The target is the BRCT domain of the Pescadillo homolog from Leishmania major. The site is a largely helical surface with an adjoining strand and loops, where hydrophobic side chains lie among several basic ones. The binder is an antibody Fv.

Target sequence: KVRELFRGLTFFISREVPAKHFALVINACGGRVATDYVPSNITHVVVDRPALPPGMKKHDQLEYVQPQYIFDCLNARLVLPVTGYRI

Starting design: VH: EVQLVESGGGLVQPGGSLRLSCAASGFTFSNYYMNWVRQAPGKGLEWVGEIDIKQHDYTTHYAESVKGRFTISRDDSKNSLYLQMNSLKTEDTAVYYCARDVPGVVEEITPDLYVGPWGQGTTVTVSS VL: DIVMTQTPLSLSVTPGQPASISCKSSQSLLLFGVFNLLNWVLQKPGQSPQRLIYEASRRVSGVPDRFSGSGSGTDFTLKISRVEAEDVGVYYCMQSYGNSTFGQGTKLEIK

This is the structural model for those sequences.
């Protein structure tokens, strides 16, 4: 059940995020982790900064969230609203 | 079938250098963290270090026993992992294994194996 | 570094009897309250190591169901319900929460 929590979601993990644990968790919960920042292929971008990294153009169709979002979704066993986690 | 084949082991004097290679096949090598693990004669397994994928700038981490002396690198175009060993000591004598770790990116048809398999190993002997 | 302590270090078992190996870590291996990043590895005589169990309790494909892993946080156990001759070798627990570290190994022999 938790292993399908992120089914249908594709995450791009920003360079400053500790990628190994987050990639493992996303994969174990049925999500995908994108190779490249290609907005048409992504639903969420995980960023651990007050602003987007240099050279990363913001796209309205993507959710830009703090790493805490992933942790809290797991603890709740639910894909939470992104309000409060947005950067 | 996933395969890892280590090579480059041999006899070397203390203070010397040696470069090990690991040839990978049967999976998308560039998507995975890779590890080196060693086993001294008659002893247990000891993690040596890891290397991340290109998307994370090939970041590496090392065991304290080898930090500053060993360098892990990879060539994704050749499906190859490397271990450059410098300033070798007699306690570096071991069989060295490469091992596939977890993926850093996930393909849709990815098997559920996150850690492993291991290669057959290559032997390094550091002796005067 | 996370220290992994195995007990016993050596185990001699009559064929068909159960075996149990304990592994304790110096820190919790429970990631995000859900995933225990603890593996069990077997090295048979003259062979390279092979993984048996990941996430504390999940068997790698092809591993017989007589092998079971349990535990959470800092305390983990590998059980073999009925030991067979092919099970001889050295068993290691290995954490993948931080920089990987191994227990000392438990040598399993047949009486």
């Amino acid at each position: 059940k938790v292993r399908e929590l992120f089914r249908g979601l594709t995450f791009f993990i920003s360079r400053e995020v500790p990628a190994k644990h987050f990639a493992l968790v996303i994969n174990a919960c049925g999500g995908r982790v994108a190779t490249d920042y290609v907005p048409s292929n992504i639903t969420h971008v995980v960023v651990d900064r007050p602003a987007l990294p240099p050279g990363m153009k913001k796209h309205d169709q993507l959710e830009y969230v703090q790493p805490q979002y992933i942790f809290d979704c797991l603890n709740a066993r639910l894909v939470l609203p992104v309000t409060g986690y947005r950067i | 079938e996933v395969q890892l084949v280590e090579s480059g082991g041999g006899l070397v004097q203390p203070g010397g250098s040696l470069r090990l290679s690991c040839a990978a096949s049967g999976f998308t090598f560039s998507n995975y963290y890779m590890n080196w693990v060693r086993q001294a004669p008659g002893k247990g397994l000891e993690w040596v270090g890891e290397i991340d994928i290109k998307q994370h700038d090939y970041t590496t981490h090392y065991a304290e026993s080898v930090k500053g002396r060993f360098t892990i690198s990879r060539d994704d175009s050749k499906n190859s992992l490397y271990l450059q060993m410098n300033s070798l000591k007699t306690e570096d004598t071991a069989v060295y294994y490469c091992a596939r770790d977890v993926p850093g990116v996930v393909e849709e048809i990815t098997p559920d194996l996150y850690v492993g398999p291991w290669g057959q190993g290559t032997t390094v002997t550091v002796s005067s | 570094d996370i220290v992994m302590t195995q007990t016993p270090l050596s185990l001699s078992v009559t064929p068909g009897q159960p075996a149990s190996i304990s592994c304790k870590s110096s820190q919790s291996l429970l990631l995000f309250g859900v995933f225990n990043l603890l593996n069990w590895v077997l090295q048979k005589p003259g062979q390279s190591p092979q993984r048996l169990i990941y996430e504390a309790s999940r068997r790698v494909s092809g591993v017989p169901d007589r092998f079971s892993g349990s535990g959470s946080g800092t305390d983990f156990t590998l059980k073999i319900s009925r030991v067979e001759a092919e099970d001889v070798g050295v068993y290691y627990c290995m954490q993948s929460y931080g920089n990987s570290t191994f227990g000392q190994g438990t040598k399993l022999e047949i009486k």

All structures and effects on binding described here come from computation, with none measured in an experiment. Numbering runs sequentially along each chain and follows no antibody scheme. Binder residues are marked VH or VL, and each mutant is compared with the reference, the best design up to that point.

In the starting model, VH Glu50 and Asp101 form salt bridges with target Lys20, while VH Tyr33 and Val102 rest against it. CDR-H3 runs alongside target Val33, and CDR-L1 covers the hydrophobic patch around target Val25.

The first mutant changes VH His56 to Arg, VH Thr110 to Asn and VL Val34 to Tyr. The histidine, in CDR-H2, lies against target Ala19. The threonine, in CDR-H3, has no stable contact, and the valine, in CDR-L1, just grazes target Leu74 and Arg77. Predicted affinity increases, and this mutant becomes the reference.

VH Arg56 keeps the Ala19 contact and hydrogen-bonds to the backbone of target Ile13, Arg15 and Val17, a role suited to its long reach and multiple donors. VH Asn110 makes a backbone hydrogen bond to target Asn27, and the larger VL Tyr34 covers target Val2, Leu74 and Arg77. These additions seem to outweigh a lost hydrogen bond between VH Tyr33 and the target Lys20 backbone, though the credit cannot be divided among them.

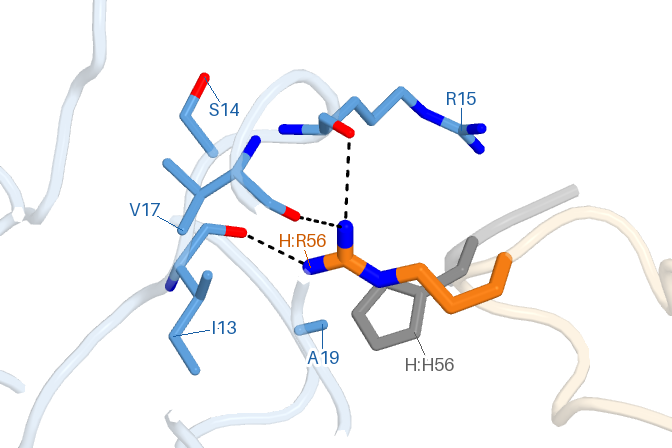
VH His56 to Arg beside target Ile13, Arg15, Val17 and Ala19, with the old side chain in gray, the new one in orange and target residues in blue. Here and below, any dashes link polar atoms that lie close in one sampled model; the description keeps to bonds found in a majority of the models.

Next is VH Glu107 to Thr, at a CDR-H3 position whose backbone hydrogen-bonds to target Arg32. Predicted affinity is about the same, so the reference stays. The threonine only brushes Arg32, which suggests that neither the hydrogen bond nor the negative charge here contributes much.

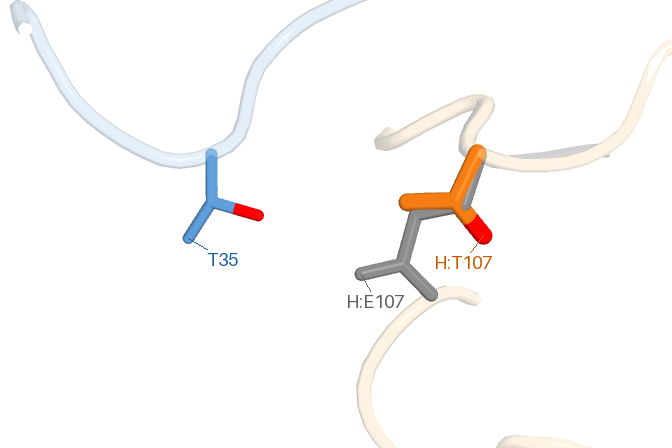
VH Glu107 to Thr, shown with target Thr35.

VH Leu113 to Val shortens a CDR-H3 side chain that sits on target Leu24 and Ala28. The mutant is predicted to bind about as tightly as the reference and is not kept. Valine retains both contacts and adds target Asn27, while VH Gln55 loses target Thr35 and VH Ile109 loses target Gly31. Either aliphatic residue appears adequate against this face of the helix.

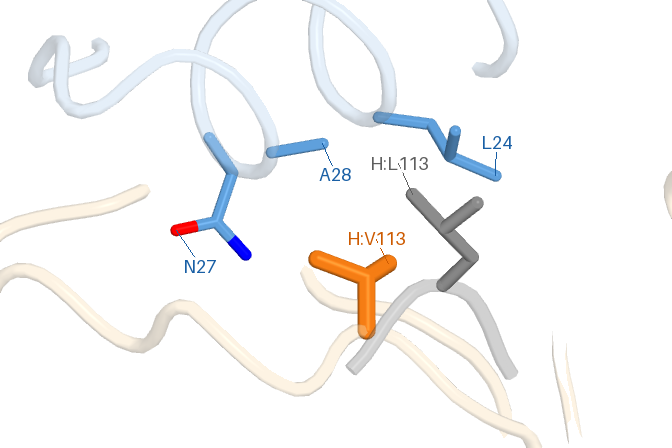
VH Leu113 to Val against target Leu24, Asn27 and Ala28.

A double mutant combines VH Tyr33 to Trp with VH Arg56 to Phe. The CDR-H1 tyrosine rests on target Lys20, and the arginine bonds to the backbone of target Ile13, Arg15 and Val17. Predicted affinity is lower, and the pair is dropped.

Tryptophan spreads over target Ala19, Lys20 and Ala23. Phenylalanine touches target Ile13 and Ala19, but its ring cannot replace the arginine's hydrogen bonds. VH Pro103 gains a backbone bond to target Asn27, whereas VH Val106 loses its hold on target Arg32 and Val33, backbone pairing included. Lost hydrogen bonds and displacement by the bulkier tryptophan are both plausible causes.

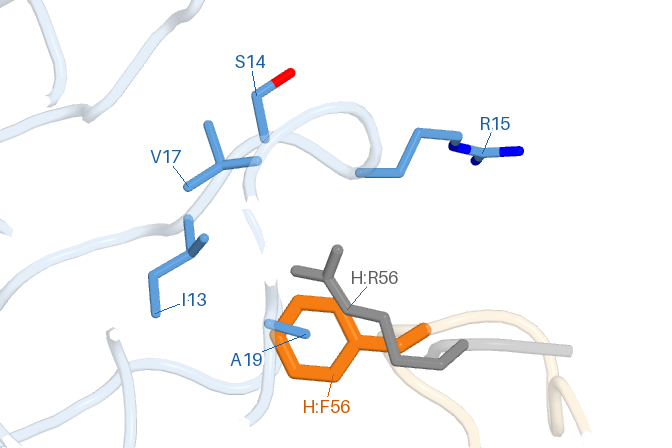
VH Arg56 to Phe near target Ile13, Arg15, Val17 and Ala19.

VH Tyr33 to Val, made alone, puts a small branched side chain in place of the ring lying on target Lys20. Predicted affinity decreases sharply, and the tyrosine stays. Valine makes no lasting contact with the target. Although VH Tyr114 now meets target Leu24, VH Arg56 loses its bonds to target Arg15 and Val17, and VH Val106 parts from target Arg32. The ring probably both supports the lysine's aliphatic stem and helps seat the neighboring loops.

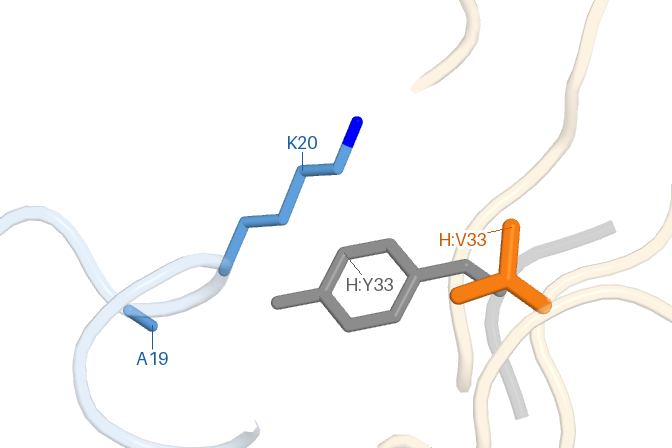
VH Tyr33 to Val beside target Ala19 and Lys20.

Within CDR-H3, VH Gly104 to Arg is paired with VH Ile109 to Asn. The glycine makes only glancing contact with target Ala23 and Val33, while the isoleucine covers target Gly30, Gly31 and Arg32. This mutant is predicted to bind much more weakly and is set aside.

The new arginine reaches target Ala19, but the asparagine finds no steady partner. VH Val106 loses target Arg32 and Val33, including the backbone bond, while VH Arg56 gains a bond to the target Ser14 backbone. Crowding at the former glycine, loss of the isoleucine's nonpolar surface, or both may unseat the loop.

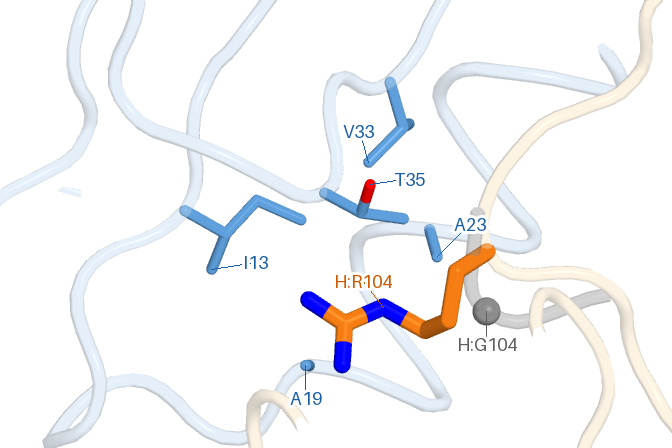
VH Gly104 to Arg among target Ile13, Ala19, Ala23, Val33 and Thr35.

VH Tyr33 to Lys and VH Val102 to Gln together replace two side chains that flank target Lys20. Predicted affinity is far lower, leaving the reference in place. The new lysine hardly meets Lys20, and the glutamine lies on target Leu24 instead. Target Lys20 picks up a backbone hydrogen bond from VL Ser96 but loses its salt bridges to VH Glu50 and Asp101, and VH Ile109 comes off target Gly30. An added positive charge may repel the target lysine or compete for its acidic partners, although this pair does not isolate that effect.

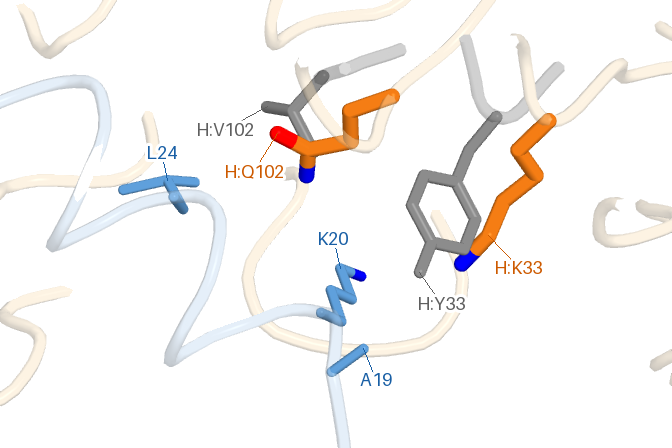
VH Val102 to Gln and VH Tyr33 to Lys, with target Ala19, Lys20 and Leu24.

VH Val106 to Pro alters the CDR-H3 residue that touches target Asn27, Arg32 and Val33 and pairs backbone to backbone with Val33. There is a large decrease in predicted affinity, and valine is retained. Proline still touches Val33, but the hydrogen bond is gone, as are the bond from VH Glu107 to target Arg32 and the contact of VH Ile109 with target Gly31. Proline has no amide hydrogen and restricts the backbone, which likely makes it a poor fit for this strand-like pairing.

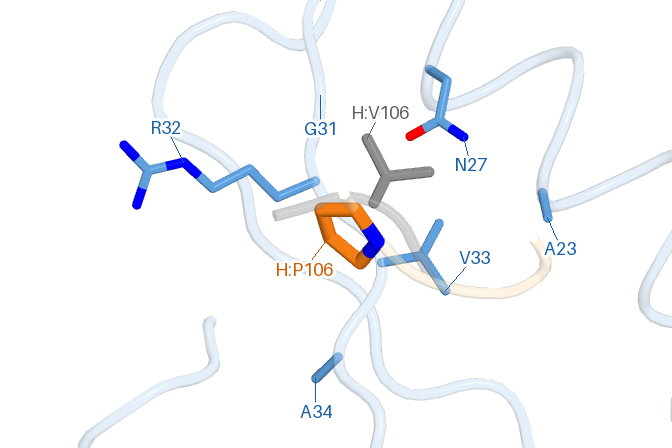
VH Val106 to Pro alongside target Asn27, Arg32 and Val33.

In CDR-L3, VL Tyr97 to Leu changes a residue that leans on target His21 and hydrogen-bonds to it through the backbone. Predicted affinity is essentially unchanged, and so the reference stands. Leucine preserves both interactions, implying that the aromatic ring is dispensable.

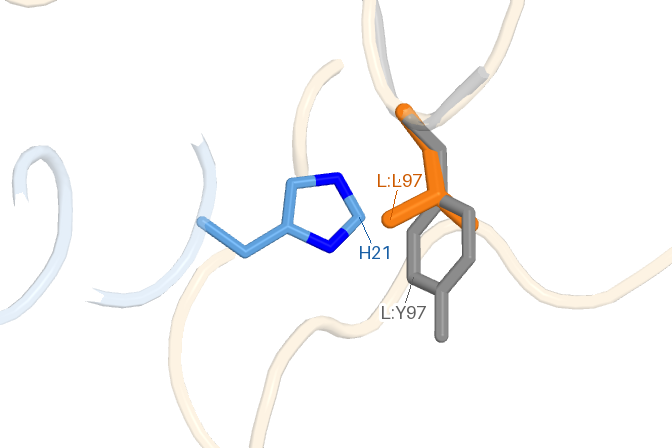
VL Tyr97 to Leu next to target His21.

VL Arg58 to Glu reverses a positive charge in CDR-L2 that lies against target Arg3, itself positive. Predicted affinity stays about level, and the replacement is not carried forward. Glutamate does turn the like-charge contact into a salt bridge, so the contacts alone do not explain the result. Perhaps another acid adds little when VL Glu55 already pairs with that arginine.

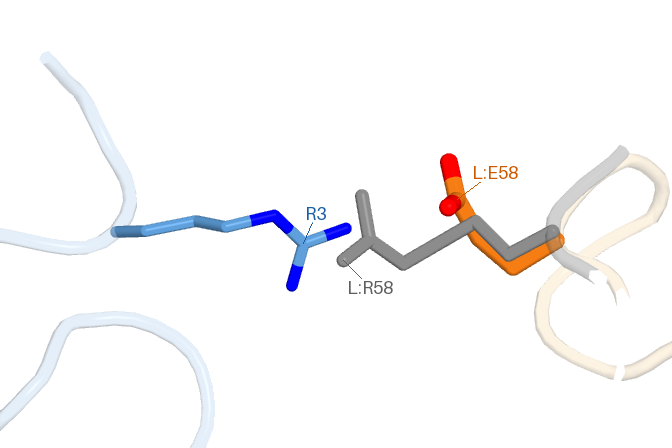
VL Arg58 to Glu next to target Arg3.

The next mutant carries VH Arg56 to Gln and VH Pro103 to Leu. The arginine bonds to the backbone of target Ile13, Arg15 and Val17, and the CDR-H3 proline skims target Ala23 and Asn27. It is predicted to bind more weakly, and neither replacement is kept.

Glutamine holds only the contact with target Ala19. Leucine gains a backbone bond to target Asn27, but VH Asn110 loses its own, and VH Val106 no longer rests on target Asn27 or Val33. The cost could come from the missing arginine bonds or from the rearranged CDR-H3.

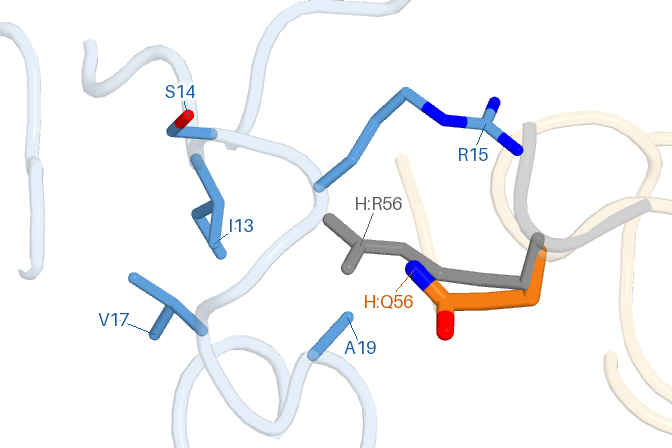
VH Arg56 to Gln near target Ile13, Arg15, Val17 and Ala19.

VH Val106 to Thr comes with VL Tyr34 to Glu. The valine lies along target Asn27, Arg32 and Val33, and the tyrosine covers target Val2, Leu74 and Arg77. Predicted affinity is comparable to that of the reference, which is retained.

Threonine, branched like valine, keeps the Arg32 contact and the backbone bond to Val33 that proline loses. Glutamate still touches Val2 and Leu74 and forms a salt bridge with Arg77. VH Val105 gains target Ala34, while VH Gln55, Glu107 and Ile109 each give up an interaction. Both replacements may be tolerated, or their effects may cancel.

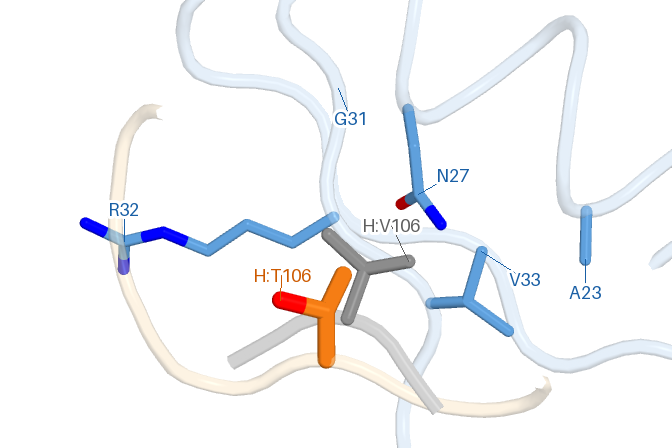
VH Val106 to Thr alongside target Asn27, Arg32 and Val33.

VH Ile109 to Pro changes the CDR-H3 residue lying over target Gly30, Gly31 and Arg32. Predicted affinity is higher, making this the new reference. Proline covers the same residues, and VH Leu113 loses target Ala28, so added contact does not account for the gain. The ring may instead hold the loop in a shape that fits this turn of the target.

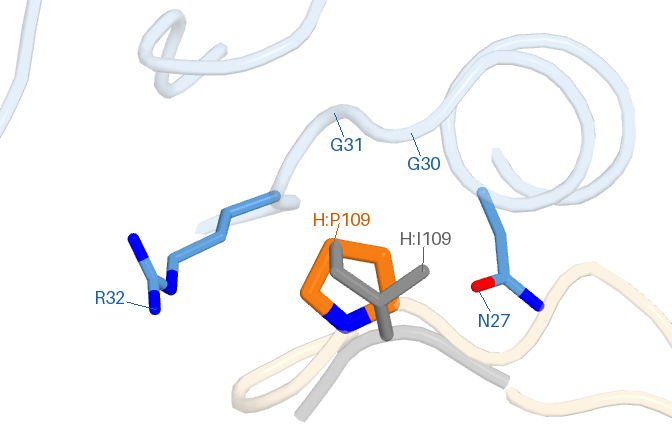
VH Ile109 to Pro with target Asn27, Gly30, Gly31 and Arg32.

A triple mutant brings VH Arg56 to Asn, VH Asn110 to Thr and VL Tyr34 to Glu. In the reference, the arginine bonds to the target backbone around Arg15, the asparagine's backbone bonds to target Asn27, and the tyrosine contacts target Val2, Leu74 and Arg77. Predicted affinity changes little, and the reference holds.

VH Asn56 merely grazes target Ala19, while VH Thr110 keeps the backbone bond. VL Glu34 touches Leu74 and pairs with Arg77, and VH Leu113 regains target Ala28. The hydrogen bonds of VH Arg56 can thus be lost without a net penalty here. Either the other changes compensate, or those bonds matter less than the earlier pairs suggest.

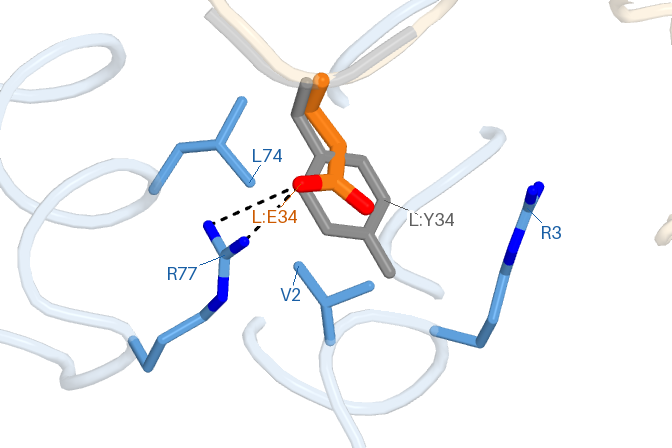
VL Tyr34 to Glu among target Val2, Arg3, Leu74 and Arg77.

VH Tyr33 to Lys is now made by itself, again replacing the ring against target Lys20. The mutant is predicted to bind far more weakly and is discarded. The Fv shifts on the target, the new lysine scarcely reaches Lys20, and VH Val106 leaves target Arg32. The salt bridges from VH Glu50 and Asp101 disappear once more, this time with VH Val102 intact. That supports charge interference as a cause, on top of the loss of the ring.

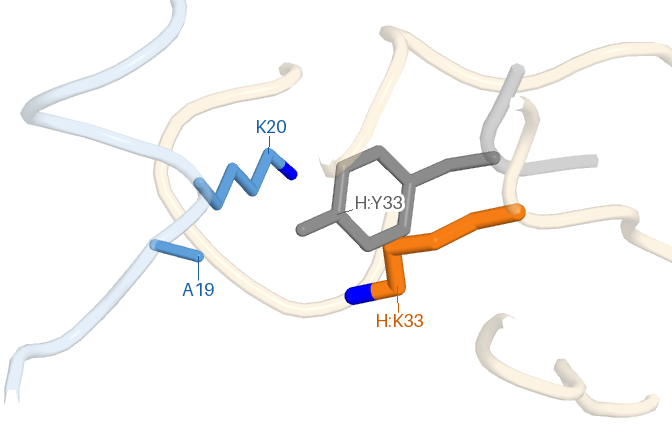
VH Tyr33 to Lys beside target Ala19 and Lys20.

Two CDR-H3 replacements follow, VH Val102 to Thr and VH Pro111 to Asp. The valine rests on target Lys20, and the proline has no persistent target contact. The mutant is predicted to bind more tightly and takes over as the reference.

Threonine only lightly touches target Lys20 and Leu24, and aspartate makes no stable contact either. The gains appear nearby, where VH Asn110 adds a hydrogen bond to target Asn27 and VH Leu113 returns to target Ala28. Better seating of the loop is a reasonable inference, but it cannot be assigned to either replacement.

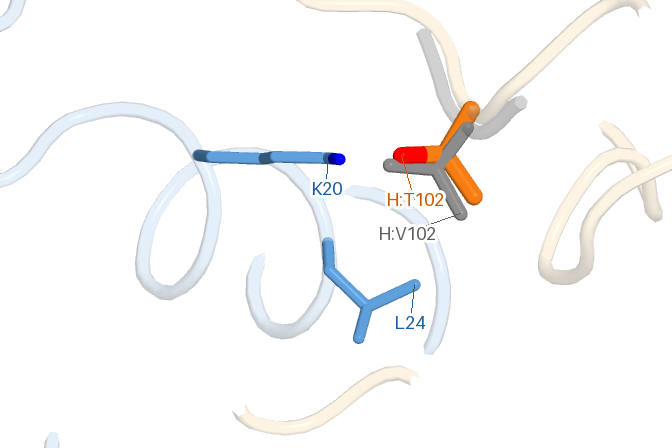
VH Val102 to Thr with target Lys20 and Leu24.

VH Asp57 to Glu is combined with VL Leu37 to Lys. The CDR-H2 aspartate forms a salt bridge with target Arg15, and the CDR-L1 leucine meets target Leu24. Predicted affinity decreases greatly, and the pair is rejected. Both contacts persist with the new residues, so they offer no explanation. Placing a charged lysine against a hydrophobic leucine probably carries a desolvation cost, though the longer glutamate may also contribute.

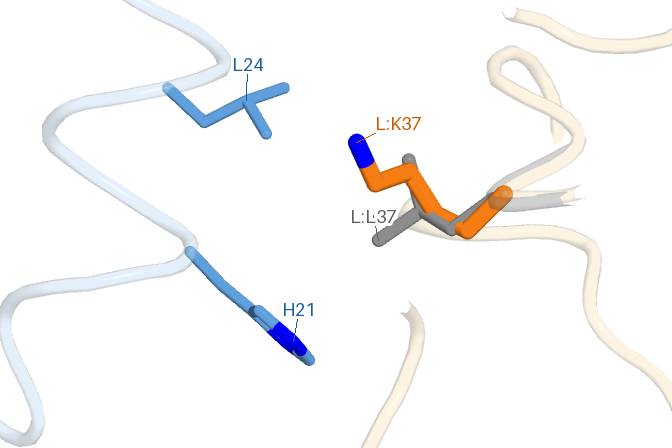
VL Leu37 to Lys near target His21 and Leu24.

The best design overall carries VH His56 to Arg, Val102 to Thr, Ile109 to Pro, Thr110 to Asn and Pro111 to Asp, together with VL Val34 to Tyr. Its predicted affinity is far higher than that of the starting design, and its interface is modelled with confidence.

Final design: VH: EVQLVESGGGLVQPGGSLRLSCAASGFTFSNYYMNWVRQAPGKGLEWVGEIDIKQRDYTTHYAESVKGRFTISRDDSKNSLYLQMNSLKTEDTAVYYCARDTPGVVEEPNDDLYVGPWGQGTTVTVSS VL: DIVMTQTPLSLSVTPGQPASISCKSSQSLLLFGYFNLLNWVLQKPGQSPQRLIYEASRRVSGVPDRFSGSGSGTDFTLKISRVEAEDVGVYYCMQSYGNSTFGQGTKLEIK

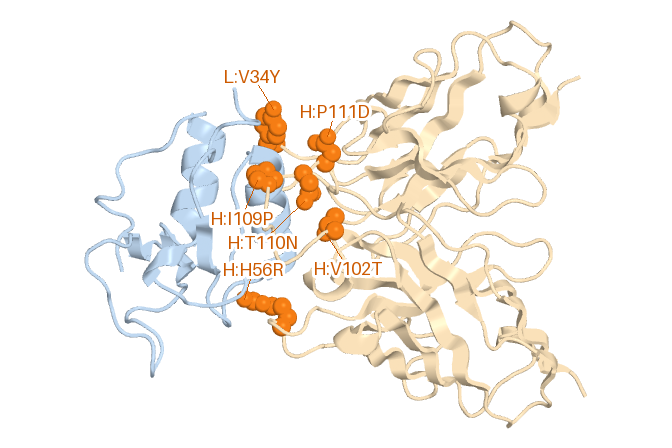
The whole final complex, with the target in pale blue, the binder in pale orange and side chains that differ from the start as orange spheres.

The predictions favor a binder that holds target Lys20 between acids at VH 50 and 101, with tyrosine alongside at VH 33. They also favor a CDR-H3 that pairs with the target Val33 backbone through valine or threonine at VH 106, lays proline at VH 109 over target Gly30 to Arg32, and hydrogen-bonds to target Asn27. VH Thr102 and Asp111 help as a pair. VH Arg56 and VL Tyr34 suit the edges of the site, though a combination lacking both does about as well.

Hydrophobic VL Leu31, Phe32, Phe35 and Leu37 cover the patch around target Leu24, Val25 and Leu74, although none is tested alone. VH 107, VH 113, VL 58 and VL 97 accept the replacements tried without benefit. The predictions argue most clearly against a small or positive side chain at VH 33 and against proline at VH 106. With less certainty, because the evidence comes from pairs, they also disfavor bulk at VH 104, a polar residue at VH 109 and a positive charge facing target Leu24.